# Fitting a nanobody to a DUF4258 protein

A lysine sits on a short strand near the N terminus of a DUF4258 domain-containing protein from Haliscomenobacter sp., close to a helix bearing several glutamates. That surface is our target, and the binder is a nanobody. All structures here are predicted, and every verdict on binding is computed from them rather than measured.

The target: MPKVVISGHAREQMEERGITEEIVFSIIENPQQTIAQGENKLIYQSIWYFEDEGKDFLVRVFVNIVKIPNLVITVYLTSKVEKYWRNEN

The starting nanobody: QVQLVESGGGLVQPGGSLRLSCAASGFAFSSHIMSWVRQAPGEGFEWVSSISQDGTIDDGDSAKGRFTTSRDDAKNTLYLQMSNLQPEDTGVYYCATEKQFGFIYMIDSWGQGTQVTVSS

Numbering runs sequentially along each chain, without an antibody scheme. In the starting model, the target's Lys3 meets the nanobody's Trp47, Ser50 and Glu98. The nanobody's CDR3 loop pairs with the target's strand and leans on the helical stretch from Glu21 to Glu29. Each step makes two replacements in the best nanobody so far, called the working design.

## CDR3 against the strand and helix

What happens with tyrosines in place of CDR3's Phe101 and Phe103? Predicted binding is essentially unchanged, so both phenylalanines stay. Tyr101 still lies against the target's Glu21, Glu22 and Phe25, and adds a hydrogen bond to Glu21. Tyr103 keeps its backbone hydrogen bond to the target's Glu29 but leaves Met1.

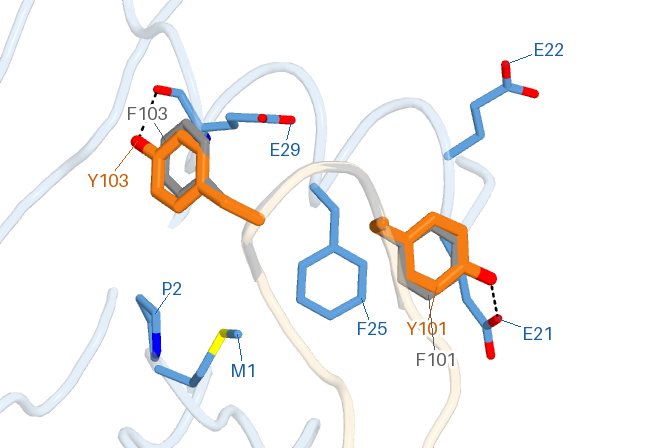
Tyrosines at 101 and 103 near Met1, Glu21, Phe25 and Glu29, with old side chains gray, new ones orange and target residues blue. Here and below, any dashes link polar atoms that lie close in one sampled model; the text follows the consensus of the predictions, so the two can differ.

How about isoleucine in place of Glu98 and arginine in place of Tyr105? This is predicted to diminish binding sharply, and no reliable pose emerges. Isoleucine cannot make Glu98's salt bridge to the target's Lys3. Tyr105 bonds to the target's Pro2 and Val4 through backbone atoms, which arginine also has, so the lost charge is the more obvious suspect.

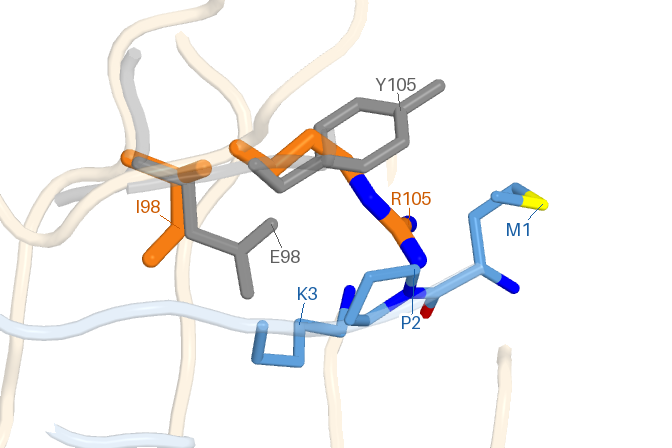
Ile98 and Arg105, overlaid on the earlier pose, near the target's Met1, Pro2 and Lys3.

And alanine in place of Lys99, with asparagine in place of Ile107? We expect a far weaker binder, whose position is uncertain. Lys99 forms a salt bridge with the target's Glu21, while Ile107 pairs with Val4's backbone and rests on Val5 and Pro69. Removing a charge pair or making a greasy contact polar could each be costly.

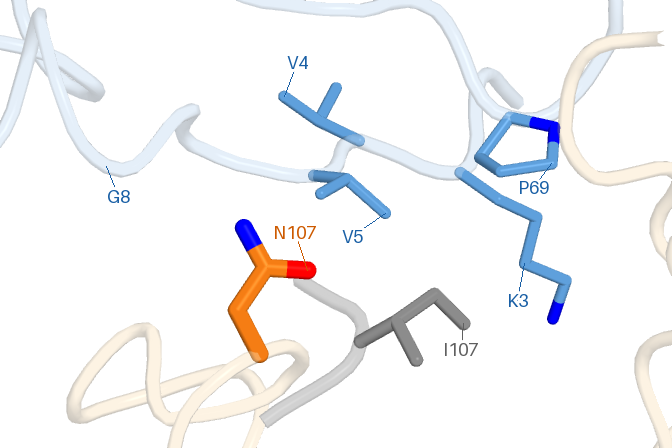
Asn107, overlaid on the earlier pose, near the target's Val4, Val5 and Pro69.

## CDR2 and the patch around Phe25

What does glutamate in place of CDR2's Asp58 do, together with tyrosine in place of Ile104? The pair is predicted to boost binding and joins the working design. Asp58 only grazes the target's Lys3, whereas glutamate, one carbon longer, forms a salt bridge. Tyr104 keeps isoleucine's contacts with the target's Val4, Phe25, Ile28 and Glu29 and adds Pro2, although Ile107 slips off Pro69. Either replacement could account for the gain.

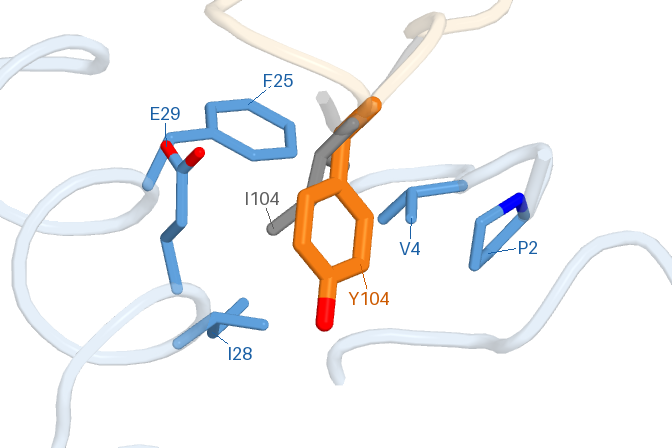
Tyrosine in place of Ile104 among the target's Pro2, Val4, Phe25, Ile28 and Glu29.

Where does asparagine in place of Ser50, with valine in place of Ile107, leave us? Predicted binding falls steeply, and the complex cannot be placed with confidence. Asparagine may disturb Ser50's hydrogen bond to the target's Lys3, and valine may cover Val5 less well, but the contacts hardly explain so large a drop.

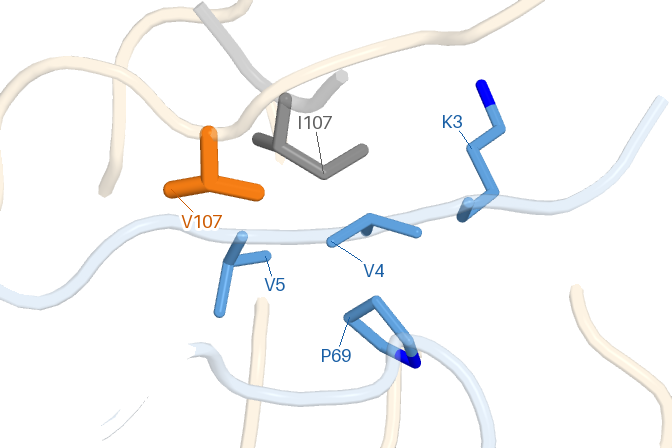
Valine in place of Ile107 near the target's Val4, Val5 and Pro69.

What about histidine in place of Phe101 and arginine in place of Tyr104? This variant is expected to be a much weaker binder and has no dependable pose. Both original rings lie against the target's Phe25, and the more polar newcomers probably suit that hydrophobic surface poorly.

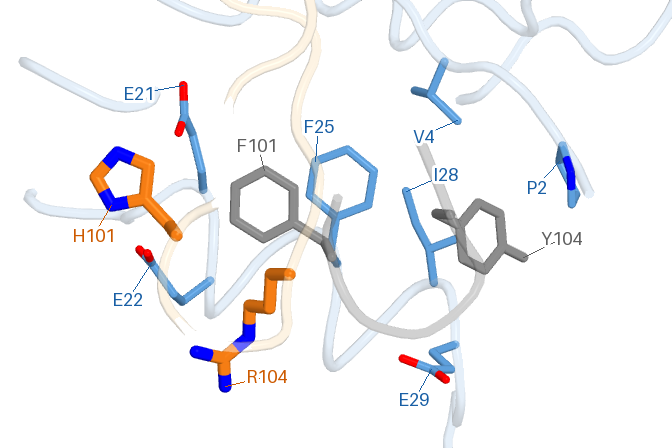
His101 and Arg104, overlaid on the earlier pose, near the target's Val4, Glu21, Phe25 and Ile28.

How does the nanobody take aspartate in place of Ser50 and tryptophan in place of Tyr104? They are predicted to diminish binding. Asp50 gains a salt bridge to the target's Lys3, and Trp104 touches that lysine and hydrogen-bonds to Ile28's backbone. Ile107 also regains Pro69. However, Glu58 loses its salt bridge and Glu98 no longer packs against Lys3, so the new groups may simply displace existing partners.

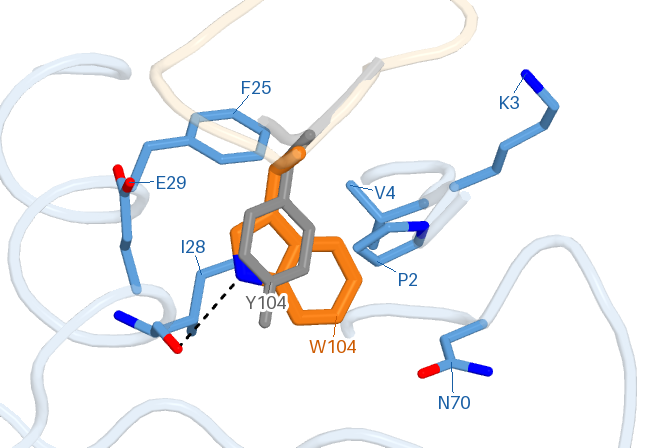
Tryptophan in place of Tyr104 near the target's Lys3, Val4, Phe25 and Ile28.

## Around Lys3 and along the helix

What comes of alanine in place of Glu98 and leucine in place of Met106? The pair is predicted to diminish binding severely, leaving the pose unresolved. Met106 nestles against the target's Ile6, Glu21 and Phe25, where leucine offers similar chemistry. Alanine, by contrast, erases a salt bridge to Lys3.

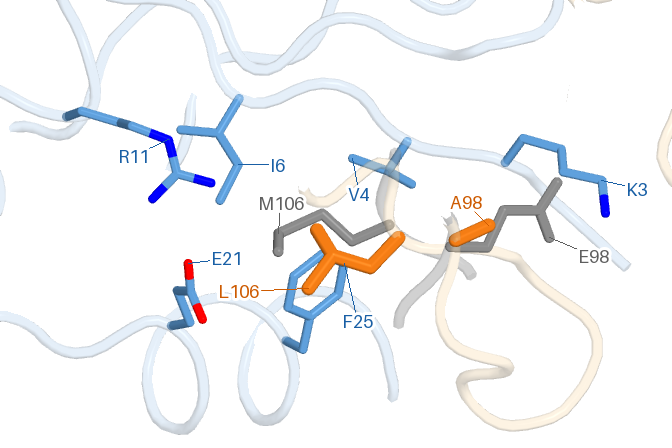
Ala98 and Leu106, overlaid on the earlier pose, near the target's Lys3, Ile6 and Phe25.

And asparagine in place of Glu98, alongside tyrosine in place of Phe101? A far weaker binder is expected, with no trustworthy model of the complex. Tyr101 was tolerated in the first step, which points to position 98. Asparagine is polar but has neither glutamate's charge nor its reach toward the target's Lys3.

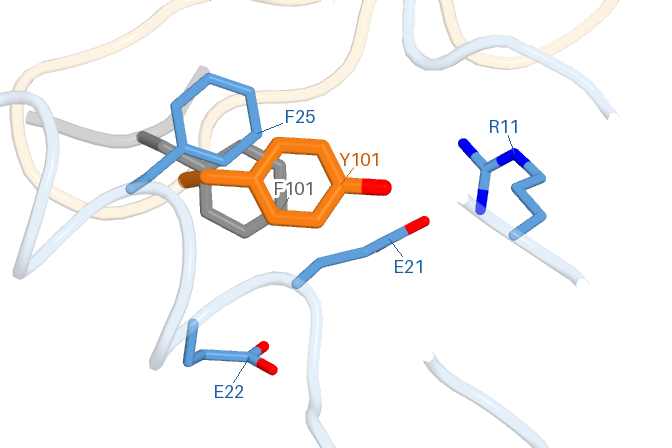
Tyr101, overlaid on the earlier pose, near the target's Glu21, Glu22 and Phe25.

What if we put glycine in place of Ser50 and arginine in place of Phe103? Predicted binding holds level, and the working design stays as it is. Gly50 gives up the hydrogen bond to the target's Lys3, and Arg103 merely brushes Pro2 and Glu29, where phenylalanine packed. Neither old contact appears essential.

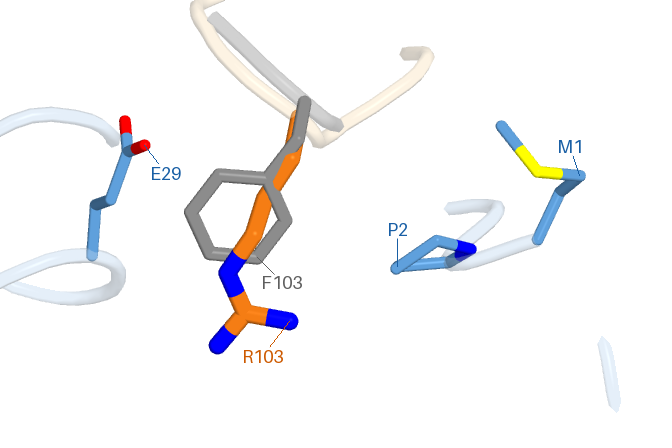
Arginine in place of Phe103 beside the target's Met1, Pro2 and Glu29.

How does methionine in place of Phe103 fare with arginine in place of Tyr104? The prediction is a much weaker binder, without a credible pose. Position 103 has already tolerated quite different side chains, so suspicion falls on Arg104, which would bring a charge among the target's Val4, Phe25 and Ile28.

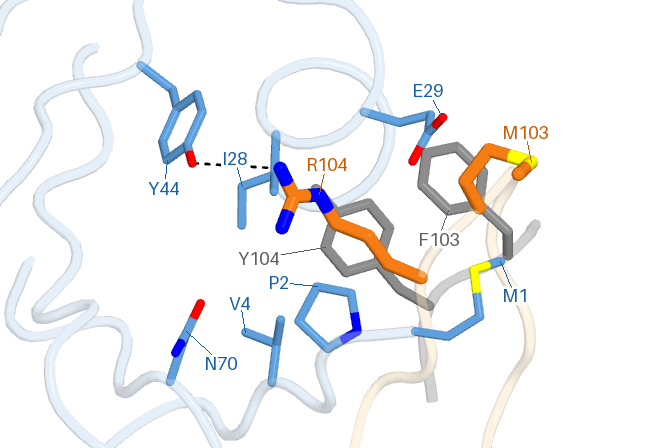
Met103 and Arg104 near the target's Pro2, Val4, Ile28 and Glu29.

What about histidine in place of Phe101, this time with methionine in place of Tyr104? This is expected to be a weaker binder. His101 hydrogen-bonds to the target's Glu21 but now packs only against Phe25. Met104 gains a backbone hydrogen bond to Glu29 and loses Val4, while Ile107 returns to Pro69. The new contacts apparently do not repay the lost packing.

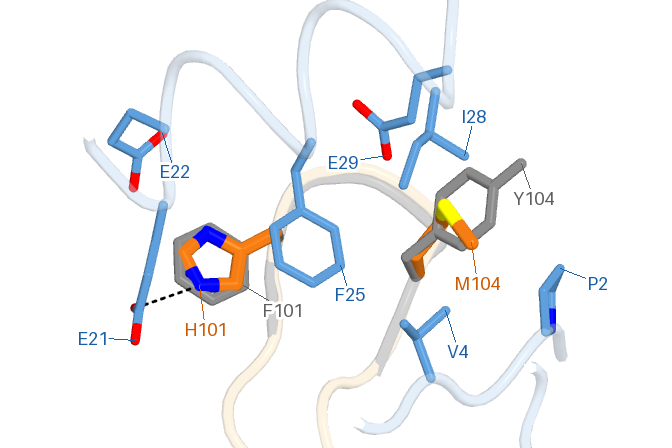
His101 and Met104 near the target's Val4, Glu21, Phe25 and Glu29.

## Glu29 and the charged rim

What follows from threonine in place of Phe103 and leucine in place of Met106? Together they are predicted to boost binding, and both enter the working design. Thr103 gives up phenylalanine's contact with the target's Pro2 but hydrogen-bonds to Glu29 through both backbone and side chain. A small hydroxyl donor plausibly suits that carboxylate. Leu106 touches the same Ile6, Glu21 and Phe25 as methionine did.

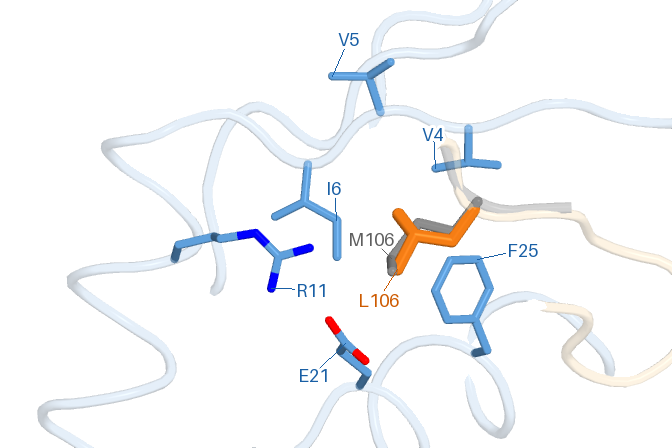
Leucine in place of Met106 near the target's Ile6, Glu21 and Phe25.

What is the effect of arginine in place of Glu58 and proline in place of Phe101? Predicted binding drops heavily, and the pose becomes uncertain. Glu58, which now also contacts the target's Met1, gives way to a charge that should repel Lys3. Proline removes the ring lying on the helix and may also bend CDR3.

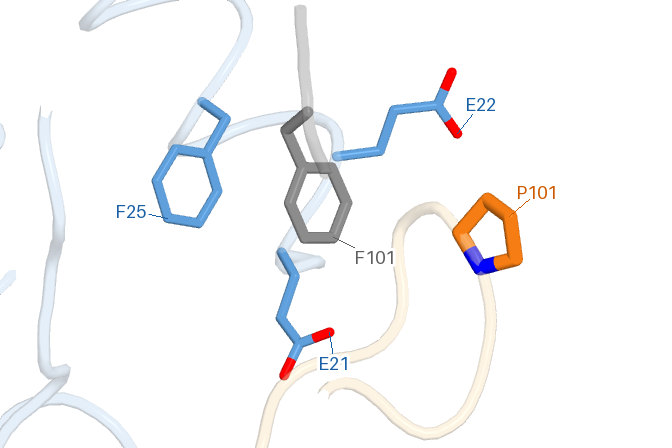
Pro101, overlaid on the earlier pose, near the target's Glu21, Glu22 and Phe25.

How about aspartate in place of Thr103 and glutamate in place of Asp108? This step is predicted to diminish binding. Asp103 keeps the backbone hydrogen bond to the target's Glu29 but trades threonine's side-chain bond for a likely repulsion. Position 108 stays negative beside Glu21, and Glu58 loses its hydrogen bond to Met1's backbone.

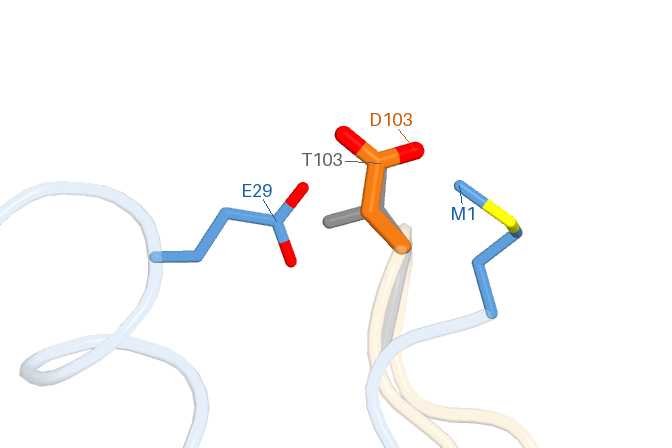
Aspartate in place of Thr103 near the target's Met1 and Glu29.

What happens with threonine in place of Ser50 and aspartate in place of Glu98? We expect a far weaker binder, and no pose is convincing. Both originals contact the target's Lys3, and both replacements preserve their chemical groups, so geometry may be the issue. Aspartate could fall short, or threonine's methyl could crowd the site.

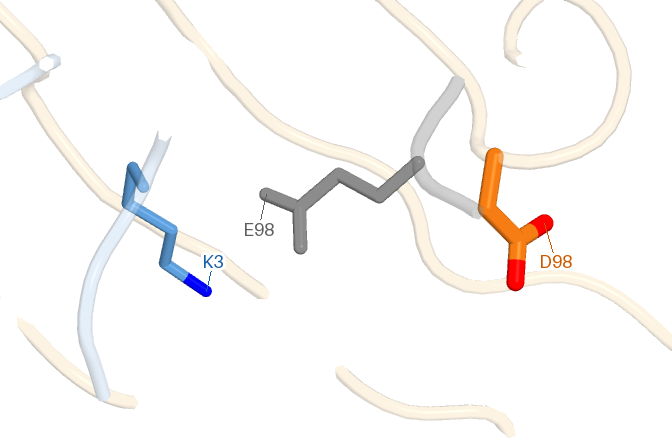
Asp98, overlaid on the earlier pose, beside the target's Lys3.

And glutamine in place of Glu58, with methionine in place of Leu106? Binding is predicted to stay about the same, so neither is kept. Gln58 still touches the target's Met1 but loses the hydrogen bond there and the salt bridge to Lys3, suggesting that charge is optional at 58. Met106 matches leucine's contacts, hinting that Thr103 supplied the earlier gain.

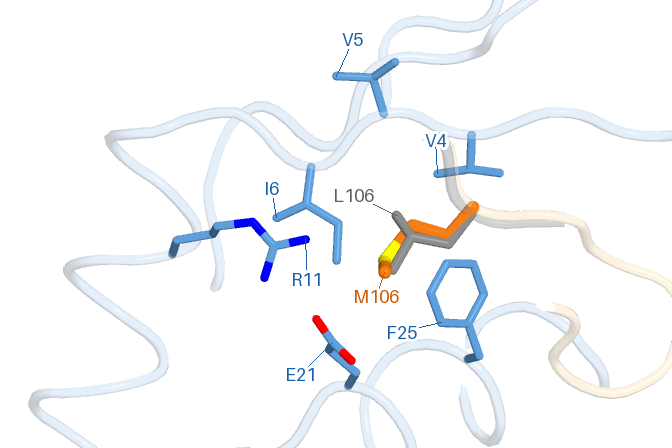
Methionine in place of Leu106 near the target's Ile6, Glu21 and Phe25.

## What this target wants

The best design carries Glu58, Thr103, Tyr104 and Leu106. It has a confidently modelled interface and is expected to be a much stronger binder than the starting nanobody.

Its sequence: QVQLVESGGGLVQPGGSLRLSCAASGFAFSSHIMSWVRQAPGEGFEWVSSISQDGTIEDGDSAKGRFTTSRDDAKNTLYLQMSNLQPEDTGVYYCATEKQFGTYYLIDSWGQGTQVTVSS

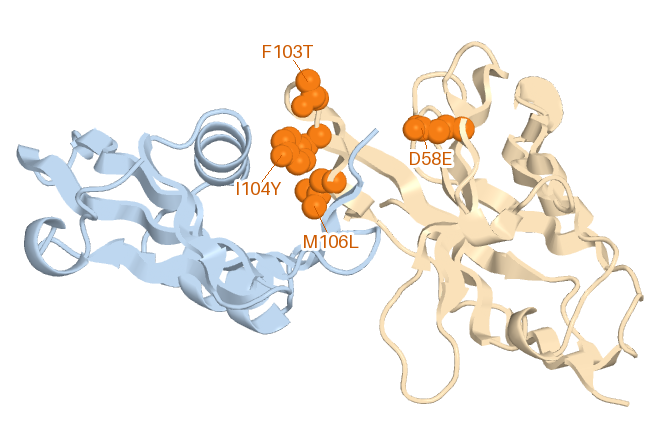
The final complex, with the target pale blue, the nanobody pale orange and side chains that differ from the start as orange spheres.

Because replacements came in pairs, lessons about single positions are inferences. The predictions favor glutamate at the binder's position 98, facing the target's Lys3: every variant that changed it fared far worse. Nearby, they favor serine or glycine at 50 and glutamate or glutamine at 58.

Around the target's Phe25, they favor hydrophobic cover: phenylalanine or tyrosine at 101, tyrosine at 104, and leucine or methionine at 106. Position 103 is more permissive and does best in the design where threonine bonds to the target's Glu29. The backbone pairing of the binder's Tyr105 and Ile107 with the target's N terminus is worth preserving, along with Ile107's side chain, Lys99's salt bridge and the framework contacts of Phe45, Trp47 and Trp110.

The predictions argue against arginine at 104 or 58, proline at 101 and an acid at 103. They also discourage crowding the target's Lys3, where a new contact can come at the expense of existing ones.